Engineer: The binder covers a stretch of the DNA-binding protein HU-beta from Arcicella that takes in its early helices, an aromatic strand surface and the C-terminal tail.

The target sequence is: MTKQALIEAIAVKTHHAEGLVSEIIEAFKSEVMQQVSSGNQITIRRFGTFKSVTRKAKVLRKIQSKEIVELPERTIVKFVPSKEFKVEGSRSLQASDDY

The starting design, a three-helix minibinder, is: SDEEQREFVRIMSELIKSFFKEAAQKSPRAREVVKEFREKVEGASPVERFAEAMNAFFEIEGILDEES

Modelled complex:
């Protein structure tokens, strides 16, 4: 599925125009990455915080012809749910959400 | 508000599901991150699953940006 196909599907499910959906998704992604890369945090009351964490370098599953897939030490975005979200979200979210 | 939070989680969850499928097909590194995520959240609460899905989403975005 391409990014465009995803945008179209979300627009149908949310009953919003595709242009608006695309704009919001890109703005969200870009703003979170920009703020966190600058060393800032984004905190949304009663929901959670987006912050940077440094991930250790890690060796991923071997691929026979290539031996090792490695991820270097890097800084990534982490989302930390608030206490309120943990309590209220457990009641309002479907337990069977599958990724 | 709670309603806005639920709607955001619903939308982001659908986006993340589609993204994981696509990224795993394109990148061995992304595929491994998705596998590790799924193992990590086995038996976890819905909020914990969502939080870890968000974490994996941003990690994979970084992987794909580096590989592009």
């Amino acid at each position: 599925m391409t990014k465009q196909a995803l945008i179209e599907a979300i627009a149908v499910k949310t009953h919003h125009a595709e242009g608006l959906v695309s704009e919001i998704i890109e703005a969200f992604k870009s703003e979170v990455m920009q703020q966190v890369s600058s060393g800032n945090q984004i905190t949304i009351r009663r929901f959670g915080t987006f912050k940077s964490v440094t991930r250790k370098a890690k060796v991923l599953r071997k691929i026979q012809s290539k031996e090792i897939v490695e991820l270097p030490e890097r800084t990534i975005v982490k989302f930390v749910p608030s206490k309120e979200f943990k309590v209220e979200g457990s009641r309002s979210l479907q337990a069977s959400d599958d990724y | 508000s709670d309603e806005e939070q639920r709607e955001f989680v619903r939308i982001m969850s659908e986006l993340i599901k589609s993204f994981f499928k696509e990224a795993a097909q394109k990148s061995p590194r992304a595929r491994e991150v998705v596998k590790e995520f799924r193992e990590k959240v086995e038996g976890a609460s819905p909020v914990e699953r969502f939080a870890e899905a968000m974490n994996a989403f941003f990690e994979i975005e970084g992987i794909l940006d580096e590989e592009s």

What lies against what?

Analyst: Binder helices 1 and 3 cover target F28, F47, F50, F79 and F85. Helix 2 reaches the strands carrying target L60 and L71, and all three helices meet the target's terminal Y99. Every structure and binding effect here is computed from models, not measured.

Engineer: What does S13->T do in the binder's first helix?

Analyst: It is predicted to bind more weakly. S13 hydrogen-bonds to target Y99 and rests against it. Threonine keeps the hydroxyl, but its extra methyl may fit poorly. The mutant's pose is too uncertain to confirm that, and the starting design stays the current lead.

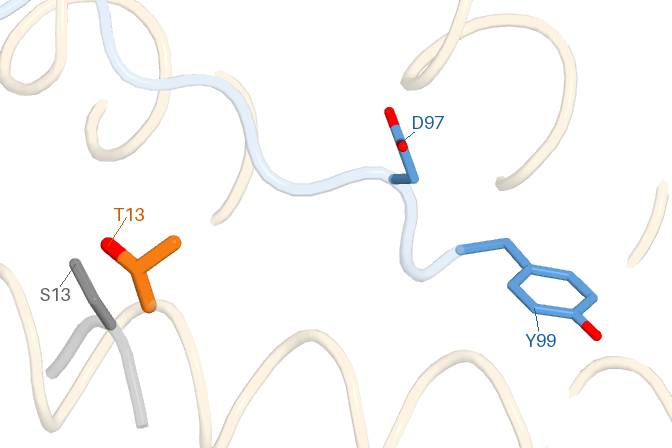
S13->T beside target D97 and Y99, with the old side chain gray, the new one orange and target residues blue. Throughout, dashed lines are the polar contacts of just the one model drawn; only those that persist from model to model count as bonds in the text.

Engineer: And N55->T, in helix 3?

Analyst: Predicted affinity increases, making this the current lead. Like asparagine, threonine lies against target K78 and hydrogen-bonds to the backbone of F79, so local contacts don't explain the gain. The pose shifts, however: binder E7 gains a salt bridge with target K13 and binder I11 reaches target L6, while some other packing is lost.

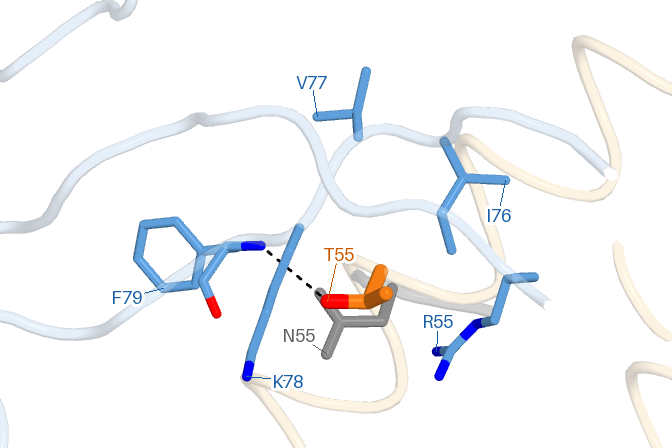
N55->T with target V77, K78 and F79.

Engineer: How does R29->M + V47->T compare with that?

Analyst: Predicted binding is essentially unchanged, so neither mutation is kept. In helix 2, methionine still touches target L71 but cannot make arginine's hydrogen bond to the E70 backbone. In helix 3, T47 stays on target P81 and F85 and adds a hydrogen bond to the V87 backbone. A loss and a gain may be cancelling.

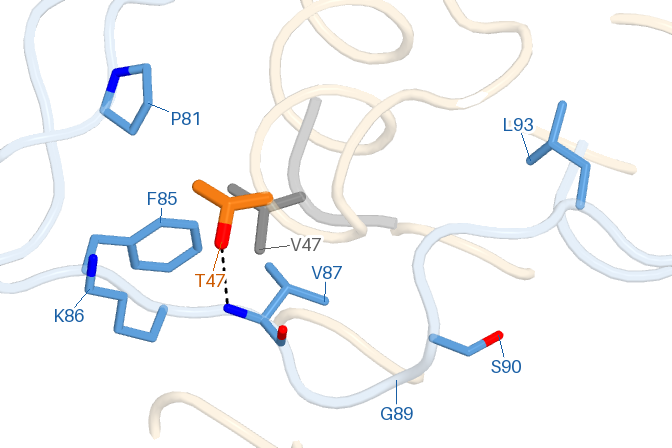
V47->T among target P81, F85 and V87.

Engineer: What about D2->K + I11->A, both in helix 1?

Analyst: The predicted effect is neutral, and the current lead stands. K2 turns a like-charge approach to target E88 into a salt bridge, while A11 gives up most of isoleucine's contact with target L6 and I10. Better charge pairing might offset the lost hydrophobic packing, or neither may matter much.

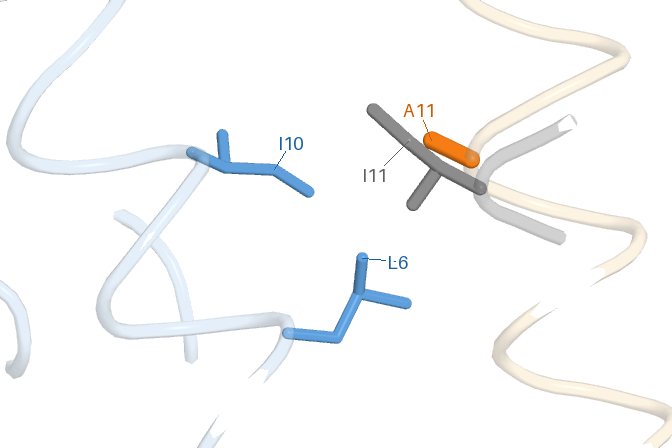
I11->A facing target L6 and I10.

Engineer: Suppose helix 3 takes the charge reversal E59->R.

Analyst: Predicted affinity stays about level, so E59 remains. Glutamate forms salt bridges with target R55 and R74. Arginine loses both and sits near the like charge of R55, though it packs against that residue and I76. Binder E36 picks up a salt bridge with target R55, which may compensate.

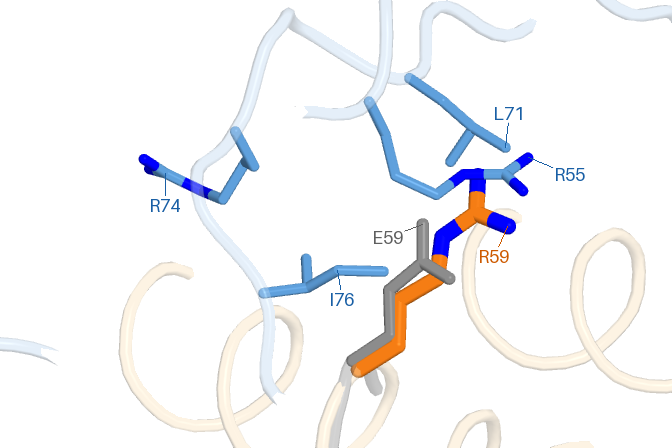
E59->R near target R55, R74 and I76.

Engineer: What happens with the aromatic pair L15->F + R29->Y?

Analyst: This is neither a better nor a poorer predicted binder, and it is set aside. F15, in helix 1, adds target T2 to leucine's contacts with K3 and L6. Y29 trades the hydrogen bond to the target E70 backbone for contact with V69, keeping L71. The rings appear to fit without a net benefit.

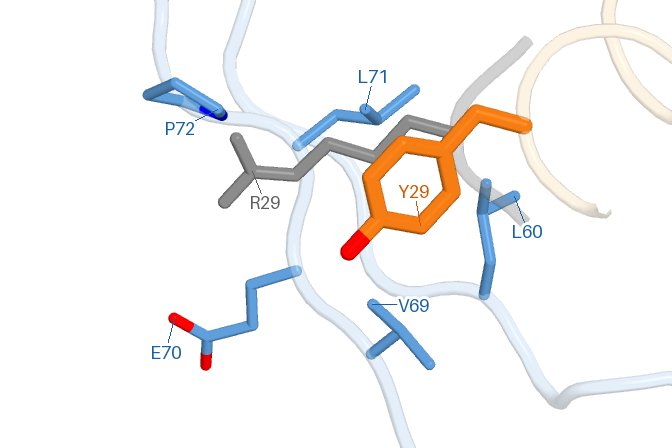
R29->Y beside target V69, E70 and L71.

Engineer: And I16->R + M54->L?

Analyst: The pair is expected to hurt and is dropped. I16, in helix 1, packs against target Y99, whereas arginine hydrogen-bonds to its backbone and forms a salt bridge with D97. L54, in helix 3, touches target F50 and F79 just as methionine does. Polar contacts may be a poor exchange for covering the tyrosine, but leucine's different shape could also be responsible.

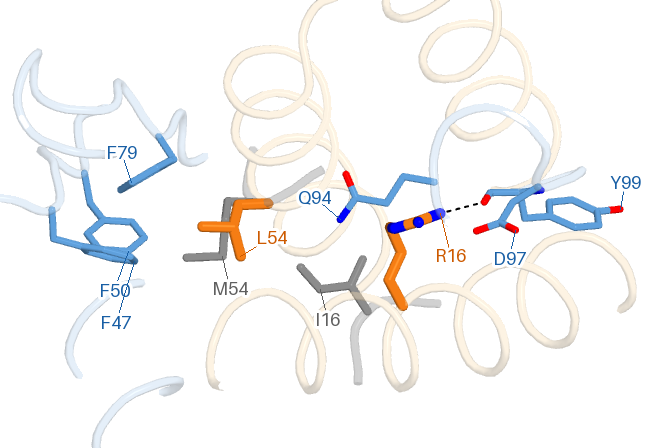
I16->R and M54->L with target F50, F79, D97 and Y99.

Engineer: How does D2->N + F58->T fare?

Analyst: It is predicted to bind more weakly than the current lead, which stays. N2 replaces the like-charge contact with target E88 by a hydrogen bond. F58, in helix 3, fills a site formed by target K29, V32, M33, F50 and V77, while threonine reaches only V77, hydrogen-bonding to its backbone. Emptying that largely hydrophobic site is the likelier cost.

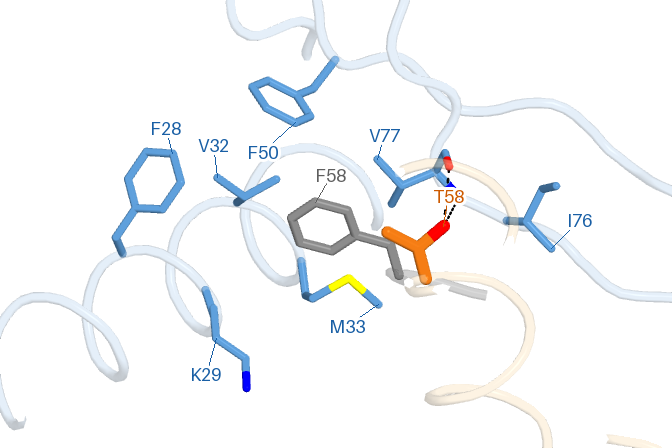
F58->T amid target K29, V32, M33, F50 and V77.

Engineer: What about R49->E + F58->L, both in helix 3?

Analyst: Predicted affinity decreases sharply, and both are discarded. No reliable pose emerges, so the new contacts are unknown. In the current lead, R49 only grazes target A95 and Y99. Glutamate might be repelled by the acidic tail, and leucine might underfill phenylalanine's site, but these effects can't be separated.

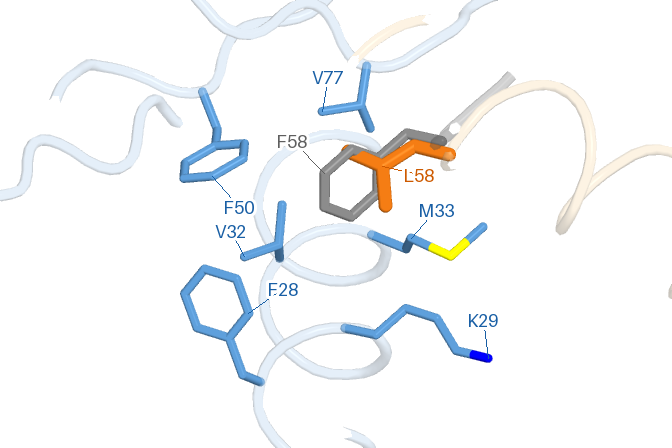
F58->L with target V32, M33, F50 and V77.

Engineer: And two tryptophans in helix 2, R29->W + R38->W?

Analyst: The predicted effect is negative, so both arginines stay. W29 spreads over target V69, E70, L71 and P72, and W38 touches A95 and Y99, but the arginines' hydrogen bonds to the E70 and Y99 backbones disappear. Binder S13 also loses its hold on target Y99. Since earlier designs tolerate losing the E70 bond, the disturbed tail is the stronger suspect.

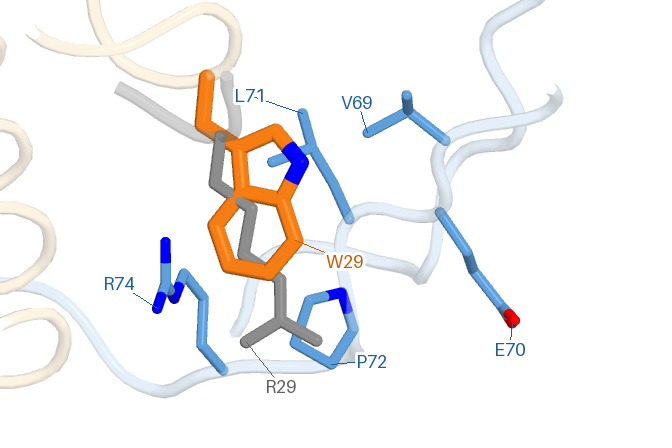
R29->W along target V69, E70, L71 and P72.

Engineer: What does E14->V + V47->T give?

Analyst: This design is predicted to bind more tightly and becomes the current lead. In helix 1, E14 hardly reaches target M1, whereas valine packs against both M1 and L6, a natural hydrophobic match. T47 again hydrogen-bonds to the target V87 backbone, and binder V9, P46 and F50 gain contact with V87. The earlier design with T47 shows no net change, so threonine alone can't be credited.

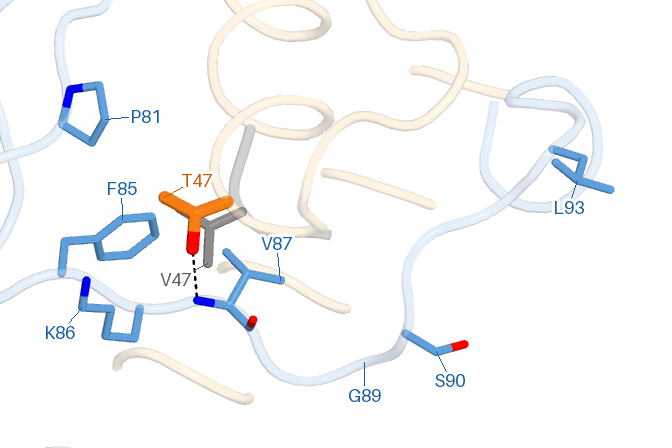
V47->T next to target P81, F85 and V87.

Engineer: From there, what about S13->D + R49->Y?

Analyst: It is a much poorer predicted binder, and neither mutation carries forward. D13 loses serine's hydrogen bond to target Y99 and touches L93 instead. R49 in the current lead forms a salt bridge with target D98 and a hydrogen bond to the S90 backbone. Tyrosine replaces these with bonds to Y99 and the L93 backbone. Binder I16 and R38 also lose their Y99 contacts. Adding a negative charge and removing a positive one probably suits this acidic tail badly.

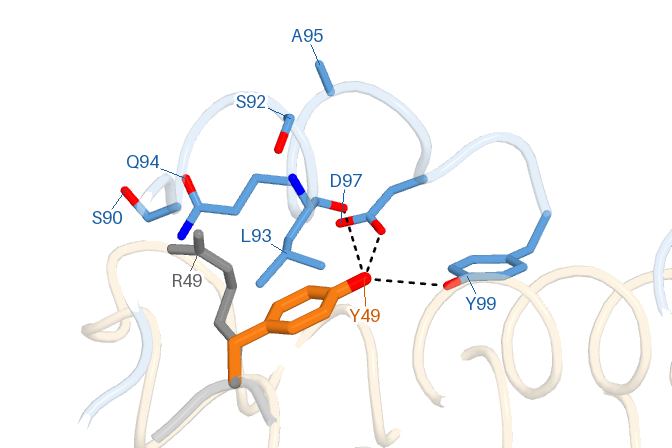
R49->Y among target S90, L93, Q94 and Y99.

Engineer: And R38->G + E61->K?

Analyst: Together they are expected to hurt, leaving the current lead in place. Glycine forfeits arginine's hydrogen bond to the target Y99 backbone and may destabilize helix 2. At the end of helix 3, K61 swaps glutamate's salt bridge with target K29 for one with E26, and leaves M33 for I25. Either could contribute, though both designs lacking R38 lose the same tail bond.

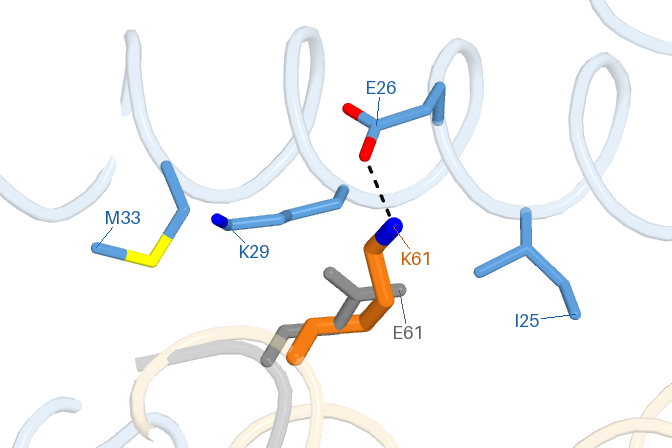
E61->K near target I25, E26, K29 and M33.

Engineer: What comes of R6->Q + E61->N?

Analyst: Predicted affinity increases, and this becomes the current lead. In helix 1, Q6 exchanges arginine's salt bridge with target E88 for hydrogen bonds to the K86 and E88 backbones. N61 keeps glutamate's packing against target K29 and M33, with a hydrogen bond to K29 replacing the salt bridge. Well-placed neutral amides seem able to stand in for exposed charge pairs, though the share of each is unknown.

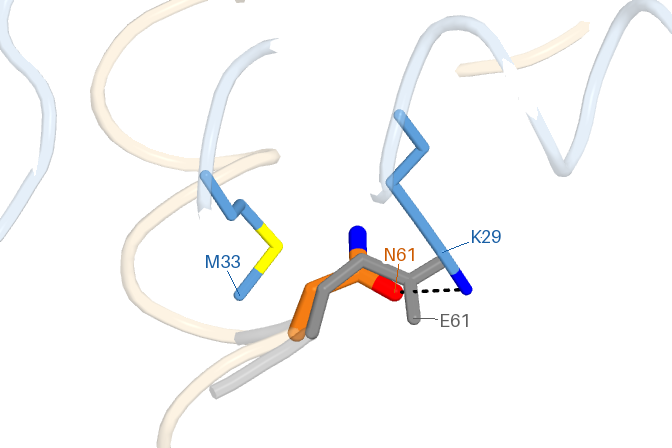
E61->N beside target K29 and M33.

Engineer: How about F8->M + A53->L?

Analyst: That design is predicted to bind more weakly and isn't adopted. F8, in helix 1, lies against target F28 and F47, but methionine touches K13 instead. A53, in helix 3, sits against target Y99, while leucine finds no consistent partner. Binder Q5 also loses its hydrogen bond to the target R46 backbone. The aromatic patch may need a ring, or the space beside Y99 a small residue.

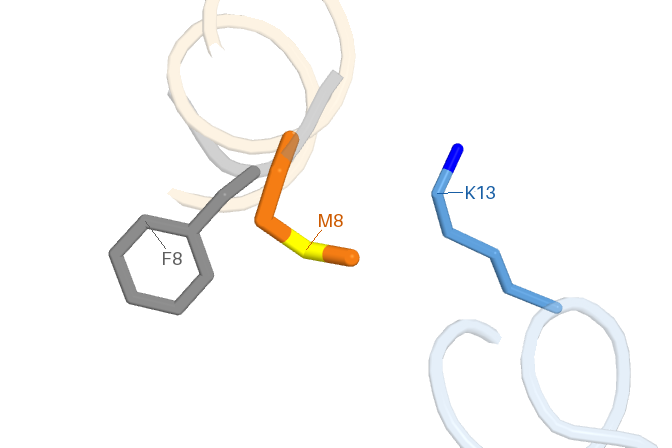
F8->M near target K13, with the old binder overlaid on the new pose.

Engineer: And Q5->R + K17->R, in helix 1?

Analyst: The predicted effect is strongly negative, so the current lead holds. Q5 hydrogen-bonds to the target R46 backbone and packs against F47 and F85, but arginine keeps only F85. R17 rests on target Y99 as lysine does. The lost contacts point toward position 5.

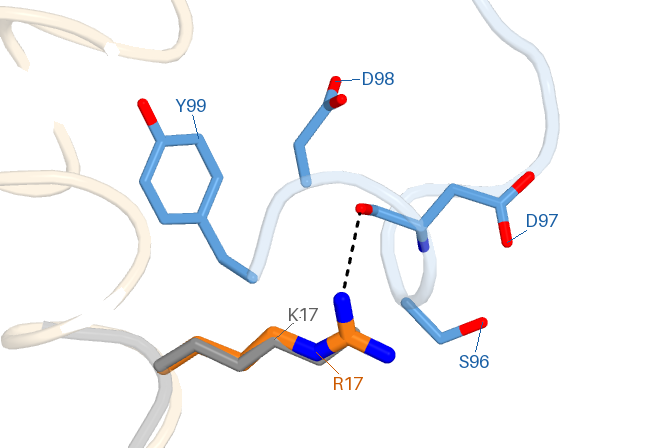
K17->R alongside target D97, D98 and Y99.

Engineer: What does D2->S + K17->R do?

Analyst: This is a better predicted binder and takes over as the current lead. Neither aspartate nor serine at binder position 2 makes a lasting target contact in these poses. R17 keeps the packing on target Y99 and here adds hydrogen bonds to the D97 and D98 backbones, as arginine's multiple donors allow. That is a plausible source of the gain, although an indirect effect of S2 is possible.

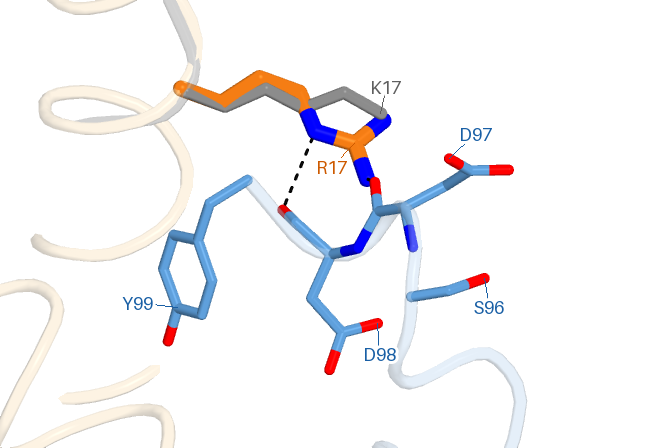
K17->R with target D97, D98 and Y99.

Engineer: And Q5->R + S18->E?

Analyst: Predicted affinity decreases steeply, and both are rejected. In helix 1, S18 only brushes target K3, while glutamate reaches M1 and T2. R5 again loses the hydrogen bond to the target R46 backbone and the contact with F47. Two large drops with different partner mutations suggest that glutamine's fit matters, though neither design isolates it.

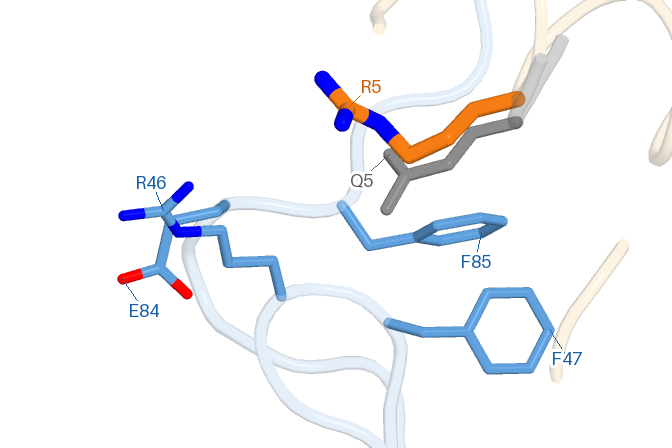
Q5->R by target R46, F47 and F85.

Engineer: Which design comes out best overall?

Analyst: The one carrying D2->S + R6->Q + E14->V + K17->R + V47->T + N55->T + E61->N. It is predicted to bind far more tightly than the starting design, with a confidently modelled interface.

Its sequence is: SSEEQQEFVRIMSVLIRSFFKEAAQKSPRAREVVKEFREKVEGASPTERFAEAMTAFFEINGILDEES

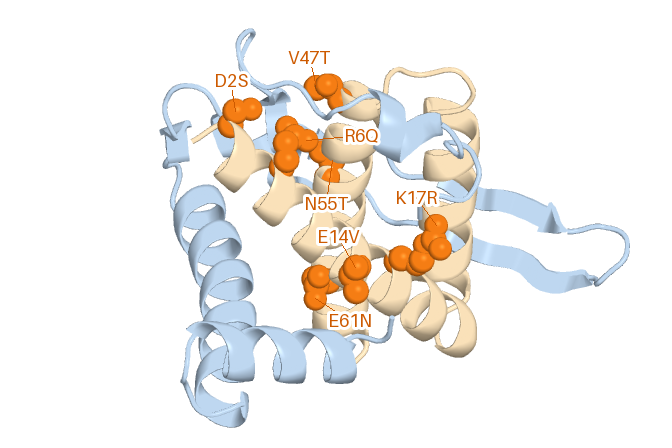
The whole final complex, with the target pale blue, the binder pale orange and side chains that differ from the start as orange spheres.

Engineer: So what does this target want from a binder?

Analyst: The predictions favor a hydrophobic center, with binder F8, F50 and M54 on the target's phenylalanines and F58 filling the site by target V32, M33 and V77. Binder I11, V14 and L15 supply nonpolar cover for target L6.

Around that center, they favor neutral polar side chains that reach the target backbone: Q5 to R46, Q6 to K86 and E88, T47 to V87 and T55 to F79. At the tail, they favor small S13 and A53 and hydrophobic I16 against target Y99, with binder R17, R38 and R49 providing hydrogen bonds and positive charge. Binder positions 2, 29 and 59 appear more forgiving.

Much of this is inferred from paired mutations, but the predictions argue against arginine at binder position 5, shrinking F58, replacing S13 or R38, and putting acidic residues near the target's tail.